The target was Mini-ribonuclease 3 from Thermotogae, a member of the RNase III family of RNA-cleaving enzymes. Its binding site was a largely helical surface, bordered by loops, on which hydrophobic side chains lay among polar and charged ones.

Target sequence: MSEFNNLGKLFESKIKDLREVPVDTFAYIGDAVINLYFINYIIDTGRKKAGKLHNESKNYVSAKAQAKIVDNILNSFNEEEKNIYKRGLNSKGAKKRGNDLEYRKATAFETVIGYLFLKKDYSRLNEILESSKNVLGERK

The starting design was a 78-residue minibinder with three helices: NPAVDFFIRFVKILIEKAKNSKSPKEALKYLYLALAIAAAAFNMVEKRGGPDAPEYLKEIKALEAEIDELIDKFEAMQ

Backbone model:
Amino acid sequence: MSEFNNLGKLFESKIKDLREVPVDTFAYIGDAVINLYFINYIIDTGRKKAGKLHNESKNYVSAKAQAKIVDNILNSFNEEEKNIYKRGLNSKGAKKRGNDLEYRKATAFETVIGYLFLKKDYSRLNEILESSKNVLGERK
Amino acid sequence: NPAVDFFIRFVKILIEKAKNSKSPKEALKYLYLALAIAAAAFNMVEKRGGPDAPEYLKEIKALEAEIDELIDKFEAMQ
Repeated sequence: MSEFNNLGKLFESKIKDLREVPVDTFAYIGDAVINLYFINYIIDTGRKKAGKLHNESKNYVSAKAQAKIVDNILNSFNEEEKNIYKRGLNSKGAKKRGNDLEYRKATAFETVIGYLFLKKDYSRLNEILESSKNVLGERK
Repeated sequence: NPAVDFFIRFVKILIEKAKNSKSPKEALKYLYLALAIAAAAFNMVEKRGGPDAPEYLKEIKALEAEIDELIDKFEAMQ
């Protein structure tokens, strides 16, 4: 909780109104948040070298992993979160690789995470990220 | 890319804090945080690409190599 709040303060002076934030900015911030969450989790399990972190983190933060997360938890998003997801799915950033649905879903997921982070809804953010970890851990 | 630039700058600050730490345990706390931030920056650059990606990846890998070496050093001191 306090970790998200401290990170949020680093961006606070640049964000005045969420309605004015481009959707691709939400995705970019969400990408950072997701990476920090899962890499920190991996480090807590004793992994130390950068190469191992990159390889292990792909199991959690790759477009494939994020699309799998979304396929499992999208129906648990509230109406606001589903609207943000759809904006992310149709964004210029999501279509960067053309009609790659996996990449588009991942970008849309990042958009929801970035939105919640900037909104400072850290309780909901933590719920979604913990659910994401459980989805990926069930597969082992 | 302002977020990646910020992460790289933050990594460099954490490395300096580790070097100036009073104990190996304190240094390692900074270095593990630096490693997490560097790895996140690497993944973000690798995923998004762009014309500046090769330069970013080269710089981040150099920082990661320094962090790995420092972790080895401080762990050996414990």

All structures and changes in binding described here were computed, and none was measured. Each design was made from the best one so far, termed the template, and compared with it. Mutations always refer to the binder.

## Design 1: p.Arg48Met

The interface with p.Arg48Met was predicted to be worse than that of the template. In helix 2, Arg48 had formed salt bridges with target Asp31 and Glu110, hydrogen-bonded to the Ala27 backbone and rested against Tyr28. Methionine, long but uncharged, kept only a backbone hydrogen bond to target Lys96, suggesting that the position depended on the guanidinium group.

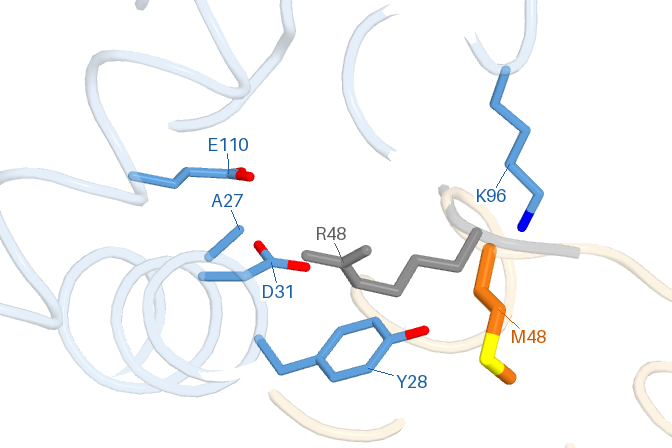
The p.Arg48Met site with target Ala27, Tyr28, Asp31, Lys96 and Glu110, showing the old side chain in gray, the new in orange and target residues in blue. Dashes in these pictures mark polar contacts in a single prediction; the text counts only contacts that most of the models share.

## Design 2: p.Lys47His

The mutation p.Lys47His undermined the modelled interaction. Histidine preserved this helix 2 position's contacts with target Arg97 and Tyr103 and added one with Ala63. However, the hydrogen bond to target Gln66 disappeared and the salt bridge with Glu110 became a hydrogen bond, probably a poor exchange for lysine's reach and charge.

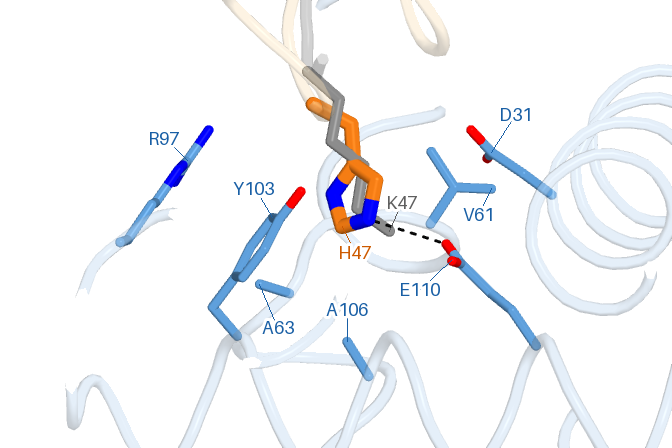
The p.Lys47His site with target Ala63, Arg97, Tyr103 and Glu110.

## Design 3: p.Asn43Gln

The predicted effect of p.Asn43Gln on binding was a large reduction. Asn43, in helix 2, had hydrogen-bonded to target Asn35 and Ser57. Glutamine kept Ser57 but lost Asn35, reaching instead to the target's His54 backbone and Val61. Since both side chains end in an amide, the extra methylene apparently spoiled a closely spaced polar fit.

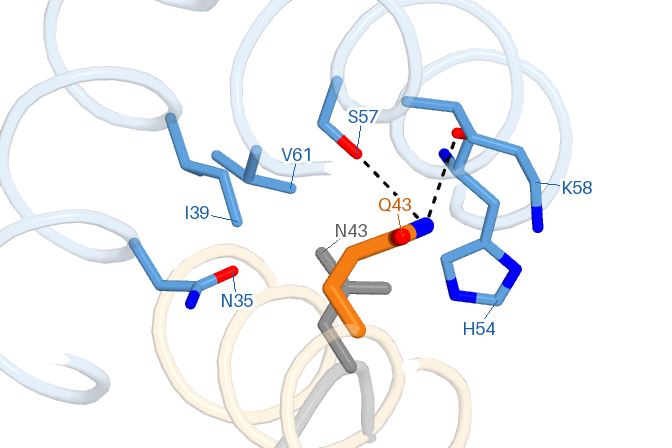
The p.Asn43Gln site with target Asn35, His54, Ser57 and Val61.

## Design 4: p.Phe42Arg

Introducing p.Phe42Arg into helix 2 decreased the predicted affinity. Both side chains lay against target His54, but that histidine now hydrogen-bonded to binder Asn43 and Glu46 in place of Glu64. An aromatic ring may have been the better neighbour for the imidazole, although the rearranged bonds could also have contributed.

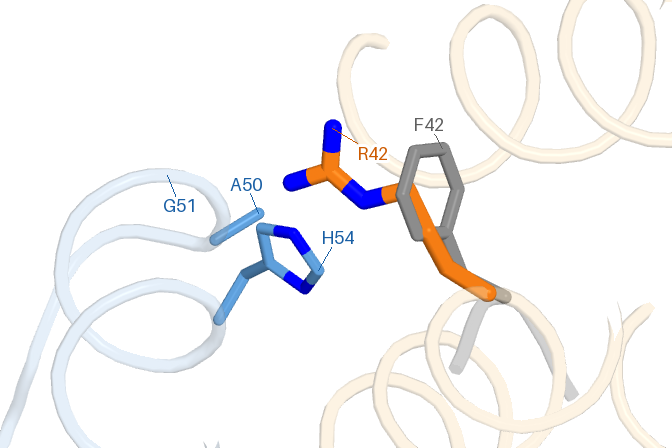
The p.Phe42Arg site with target Ala50, Gly51 and His54.

## Design 5: p.Leu33Gln

After p.Leu33Gln, the binder showed a gain in predicted affinity, and this design became the template. Neither residue at this helix 2 position made a stable contact with the target. Binder Phe7 newly met target Leu36, but it had also done so in three less favourable designs, so the contacts did not explain the gain.

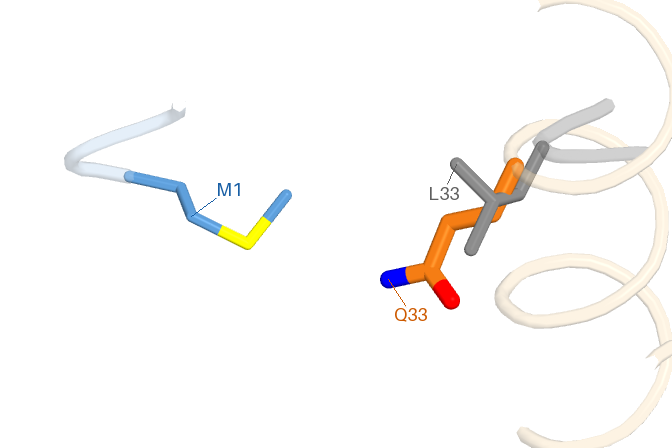
The p.Leu33Gln site with target Met1.

## Design 6: p.Lys47Ile

With p.Lys47Ile, the computed interface was poorer than the template's. Lysine had paired with target Glu110, lain against Tyr103 and made a backbone hydrogen bond to Arg97, whereas isoleucine merely grazed Arg97. As with histidine, the result pointed to a need for a long, positively charged side chain.

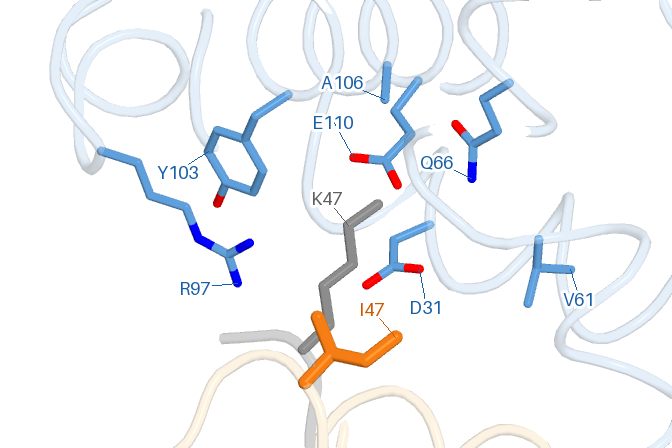
The p.Lys47Ile site with target Arg97, Tyr103 and Glu110.

## Design 7: p.Val4Ile/p.Lys47Arg

The pair p.Val4Ile/p.Lys47Arg reinforced the predicted interaction, and both mutations were carried forward. In helix 1, Ile4 reached target Tyr28, where valine had made no lasting contact. Binder Arg47 retained the lysine's contacts and added hydrogen bonds to target Gln66 and the Val61 backbone, in keeping with its additional donors. Either mutation could have helped, and neither was tested alone.

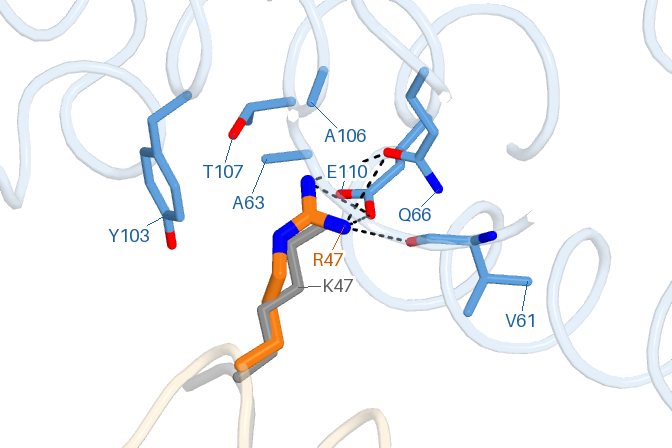
The p.Lys47Arg site with target Val61, Gln66, Tyr103 and Glu110.

## Design 8: p.Glu64Ile

Judged against the template, p.Glu64Ile greatly reduced predicted binding. From helix 3, Glu64 had contacted target Ala50 and His54 and hydrogen-bonded to the latter. Isoleucine kept only Ala50, and binder Asp68 lost its packing against target Lys49. Removing a polar partner of the histidine was a plausible cause.

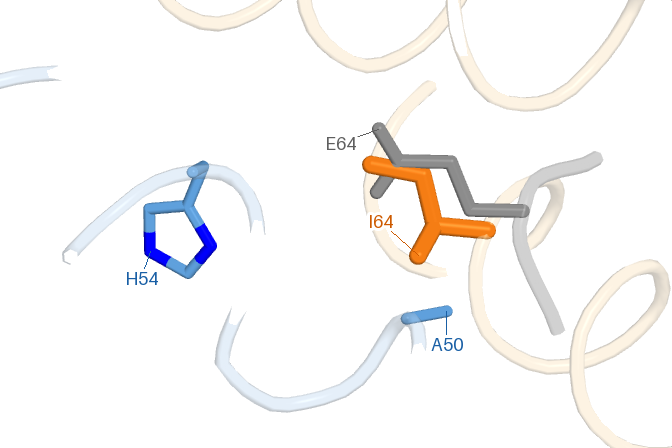
The p.Glu64Ile site with target Ala50 and His54.

## Design 9: p.Asn1Phe

Placing p.Asn1Phe at the binder's amino terminus lowered its expected affinity. Asparagine had both touched target Tyr28 and hydrogen-bonded to it. Phenylalanine, whose side chain has no polar group, kept only the packing, which seemingly did not compensate for the lost bond.

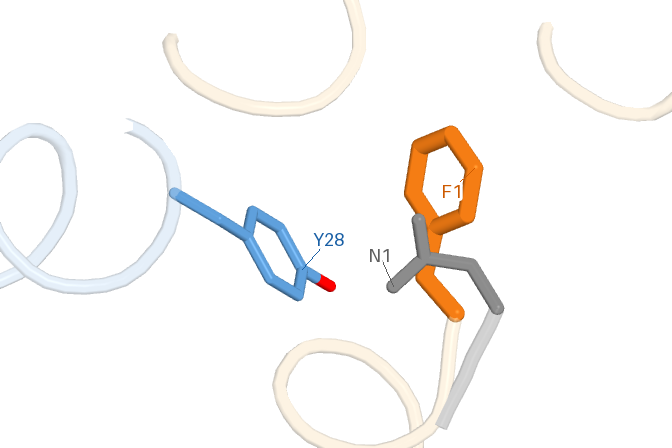
The p.Asn1Phe site with target Tyr28.

## Design 10: p.Ala39Val

Following p.Ala39Val, the binder gained predicted affinity, and the mutation joined the template. Valine maintained this helix 2 position's contacts with target Ile39 and Leu53 and extended to His54, probably filling space left by alanine. Elsewhere, binder Tyr32 and Leu35 gained contacts with target Arg47 and Lys49, respectively, while binder Phe7 exchanged target Leu7 for Phe11.

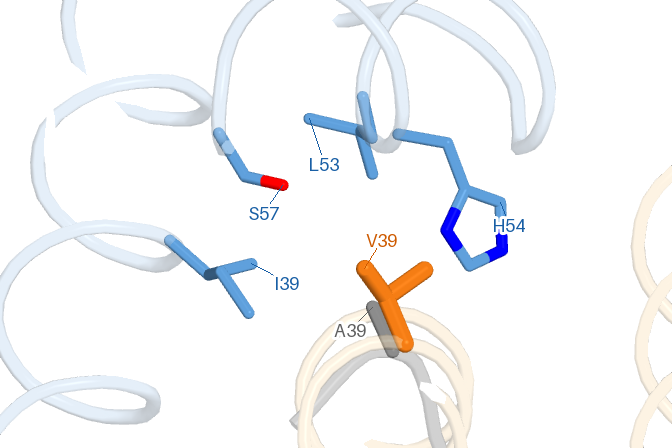
The p.Ala39Val site with target Ile39, Leu53, His54 and Ser57.

## Design 11: p.Ala40Asn

The modelled interface for p.Ala40Asn was less favourable than that of the template. Both residues sat in helix 2 against target Asn35 and Leu36, so the larger amide may have been partly buried without earning a hydrogen bond to the target. Binder Glu75 gained a salt bridge with target Arg47, while binder Leu35 parted from target Lys49.

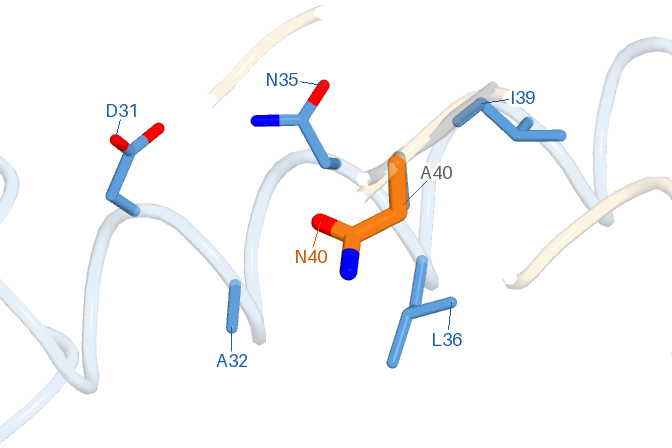
The p.Ala40Asn site with target Ala32, Asn35 and Leu36.

## Design 12: p.Gly49Ala

The predicted interaction was essentially undisturbed by p.Gly49Ala, and the template was retained. Glycine, in the loop after helix 2, had only brushed target Lys96, whereas alanine made a backbone hydrogen bond to it. Binder Phe7 meanwhile lost contact with target Phe11, and these changes may have been minor or offsetting.

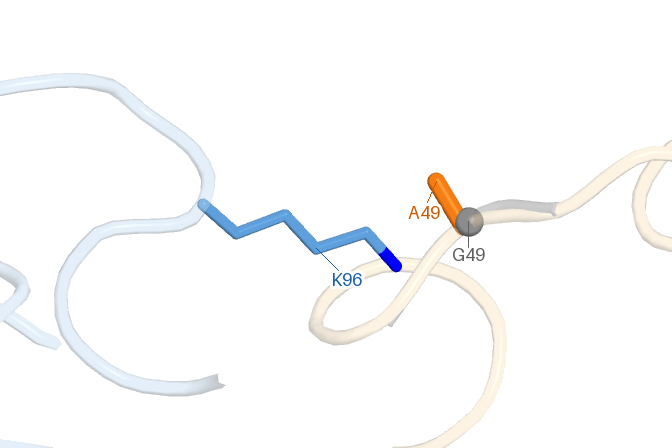
The p.Gly49Ala site with target Lys96.

## Design 13: p.Ala36Trp

The computed effect of p.Ala36Trp was a reduction in binding. Alanine, in helix 2, had made only marginal contact with target Leu36, Ile39, Asn40 and Ile43. Tryptophan pressed against all of them and hydrogen-bonded to the Leu36 backbone, but binder Tyr32 lost its contact with target Ile43. The added contacts did not account for the outcome, although the bulky indole may have crowded the interface.

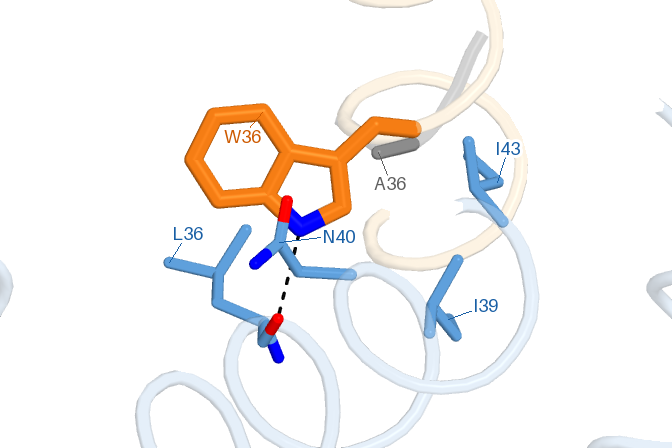
The p.Ala36Trp site with target Leu36, Ile39, Asn40 and Ile43.

## Design 14: p.Phe6Ile/p.Asn43Pro

Introducing p.Phe6Ile/p.Asn43Pro sharply decreased the predicted affinity. In helix 1, Ile6 kept the contact with target Leu10 and added Phe11. Pro43 rested on target Val61 but gave up the hydrogen bonds to Asn35 and Ser57, and proline also tends to distort helices. The earlier glutamine result made position 43 the likelier cause, but the two mutations were not separated.

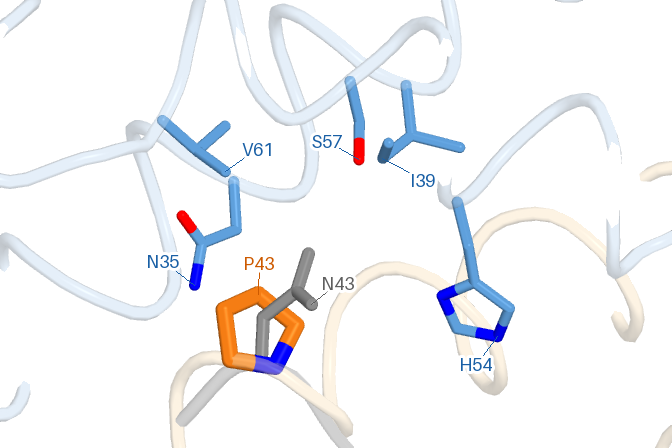
The p.Asn43Pro site with target Asn35, Ser57 and Val61.

## Design 15: p.Asp68Glu

After p.Asp68Glu, the binder showed a loss in expected affinity. Glutamate kept this helix 3 position's contact with target Lys49 and its hydrogen bond to the Ala50 backbone, and added packing against Ala50. Binder Arg47 gained a bond to the target's Val61 backbone, but binder Phe7 and Leu35 lost target Phe11 and Lys49, respectively. The longer side chain may have shifted the binder, though the contacts gave no clear explanation.

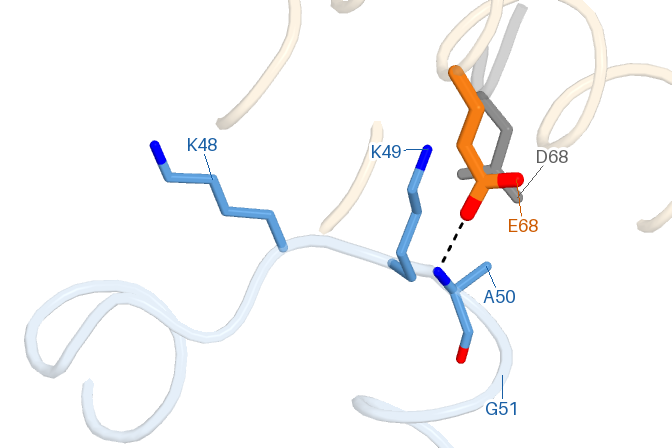
The p.Asp68Glu site with target Lys48, Lys49, Ala50 and Gly51.

## Design 16: p.Arg47Tyr

The interface carrying p.Arg47Tyr was predicted to be inferior to the template's. Tyrosine retained contacts with target Arg97 and Tyr103 and hydrogen-bonded to Thr107, but lost Ala63 and Gln66, and lay against Glu110 without a salt bridge. Size and hydrogen bonding again seemed unable to replace a positive charge.

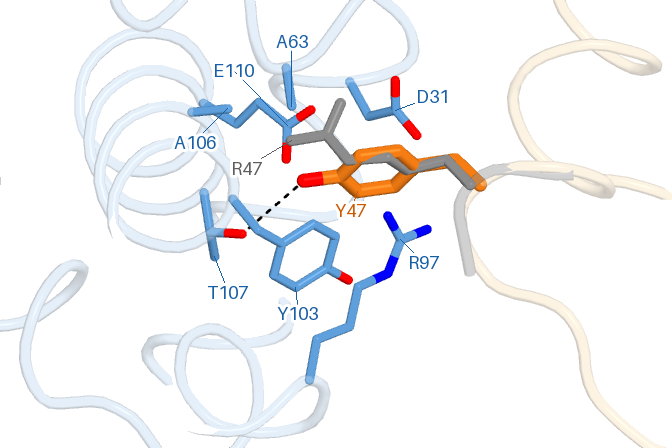
The p.Arg47Tyr site with target Arg97, Tyr103, Thr107 and Glu110.

## Design 17: p.Phe7Tyr/p.Glu46Gln

The pair p.Phe7Tyr/p.Glu46Gln weakened the modelled interaction. Phe7, in helix 1, had nestled against target Phe11 and Ala32, whereas tyrosine only skimmed Tyr28 and Ala32. Position 46, in helix 2, scarcely reached target Arg97 with either residue. A hydroxyl in a nonpolar patch or the loss of a negative charge near that arginine could have been responsible.

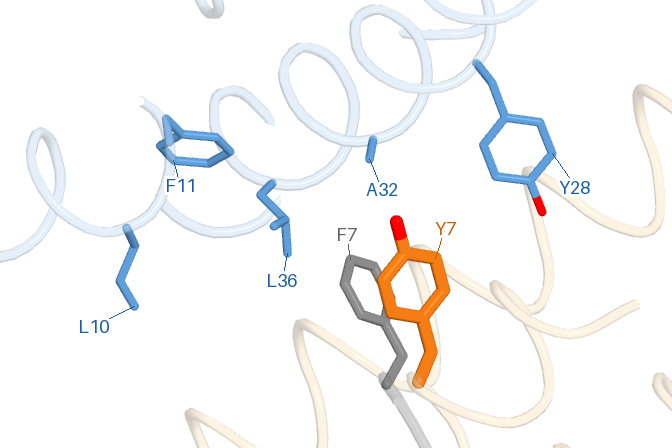
The p.Phe7Tyr site with target Phe11, Tyr28 and Ala32.

## Design 18: p.Arg47Ser/p.Glu64Ile

The predicted effect of p.Arg47Ser/p.Glu64Ile on binding was a large reduction. Serine lost the arginine's network with target Ala63, Gln66, Tyr103 and Glu110 and only grazed Arg97. Ile64 lost target His54 and hardly reached Ala50. Because p.Glu64Ile alone had been very unfavourable in an earlier template, the serine's share of the loss remained uncertain.

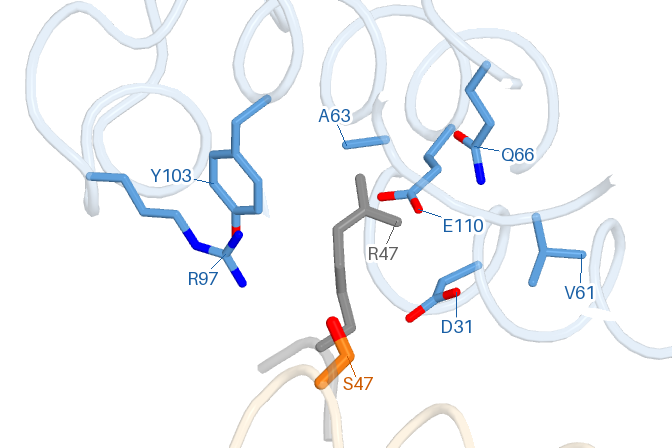
The p.Arg47Ser site with target Ala63, Gln66, Arg97, Tyr103 and Glu110.

## Overall comparison

The best binder was design 10, which combined p.Val4Ile/p.Leu33Gln/p.Ala39Val/p.Lys47Arg. It was predicted to bind far better than the starting design, and its interface was modelled with confidence.

Final sequence: NPAIDFFIRFVKILIEKAKNSKSPKEALKYLYQALAIAVAAFNMVERRGGPDAPEYLKEIKALEAEIDELIDKFEAMQ

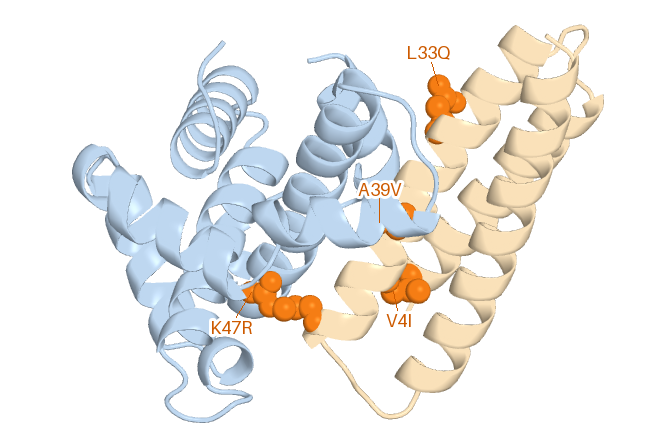
The whole final complex, with the target in pale blue, the binder in pale orange and side chains that differ from the start as orange spheres.

The predictions favoured an interface centred on binder helix 2. Positions 47 and 48 called for long, positively charged side chains, both arginine in the best design, facing the acidic patch of target Asp31 and Glu110. Position 43 called for asparagine, whose short amide bridged target Asn35 and Ser57. Around target His54, the preferred binder residues were a compact hydrophobic valine at 39, an aromatic phenylalanine at 42 and a hydrogen-bonding glutamate at 64.

On the flanks, the favoured binder placed Asn1 and Ile4 against target Tyr28, Phe7 against target Phe11 and Ala32, and Asp68 against the target's Ala50 backbone, although the contributions of Ile4 and Phe7 were not isolated. Glutamine at binder position 33 was favoured without an evident contact. The predictions argued against removing the charge at 47 or 48, replacing Asn43, making 64 hydrophobic, lengthening Asp68, or putting tryptophan at 36 or asparagine at 40 in place of alanine. Overall, they favoured matching side-chain length and charge to each part of the site over simply adding contacts.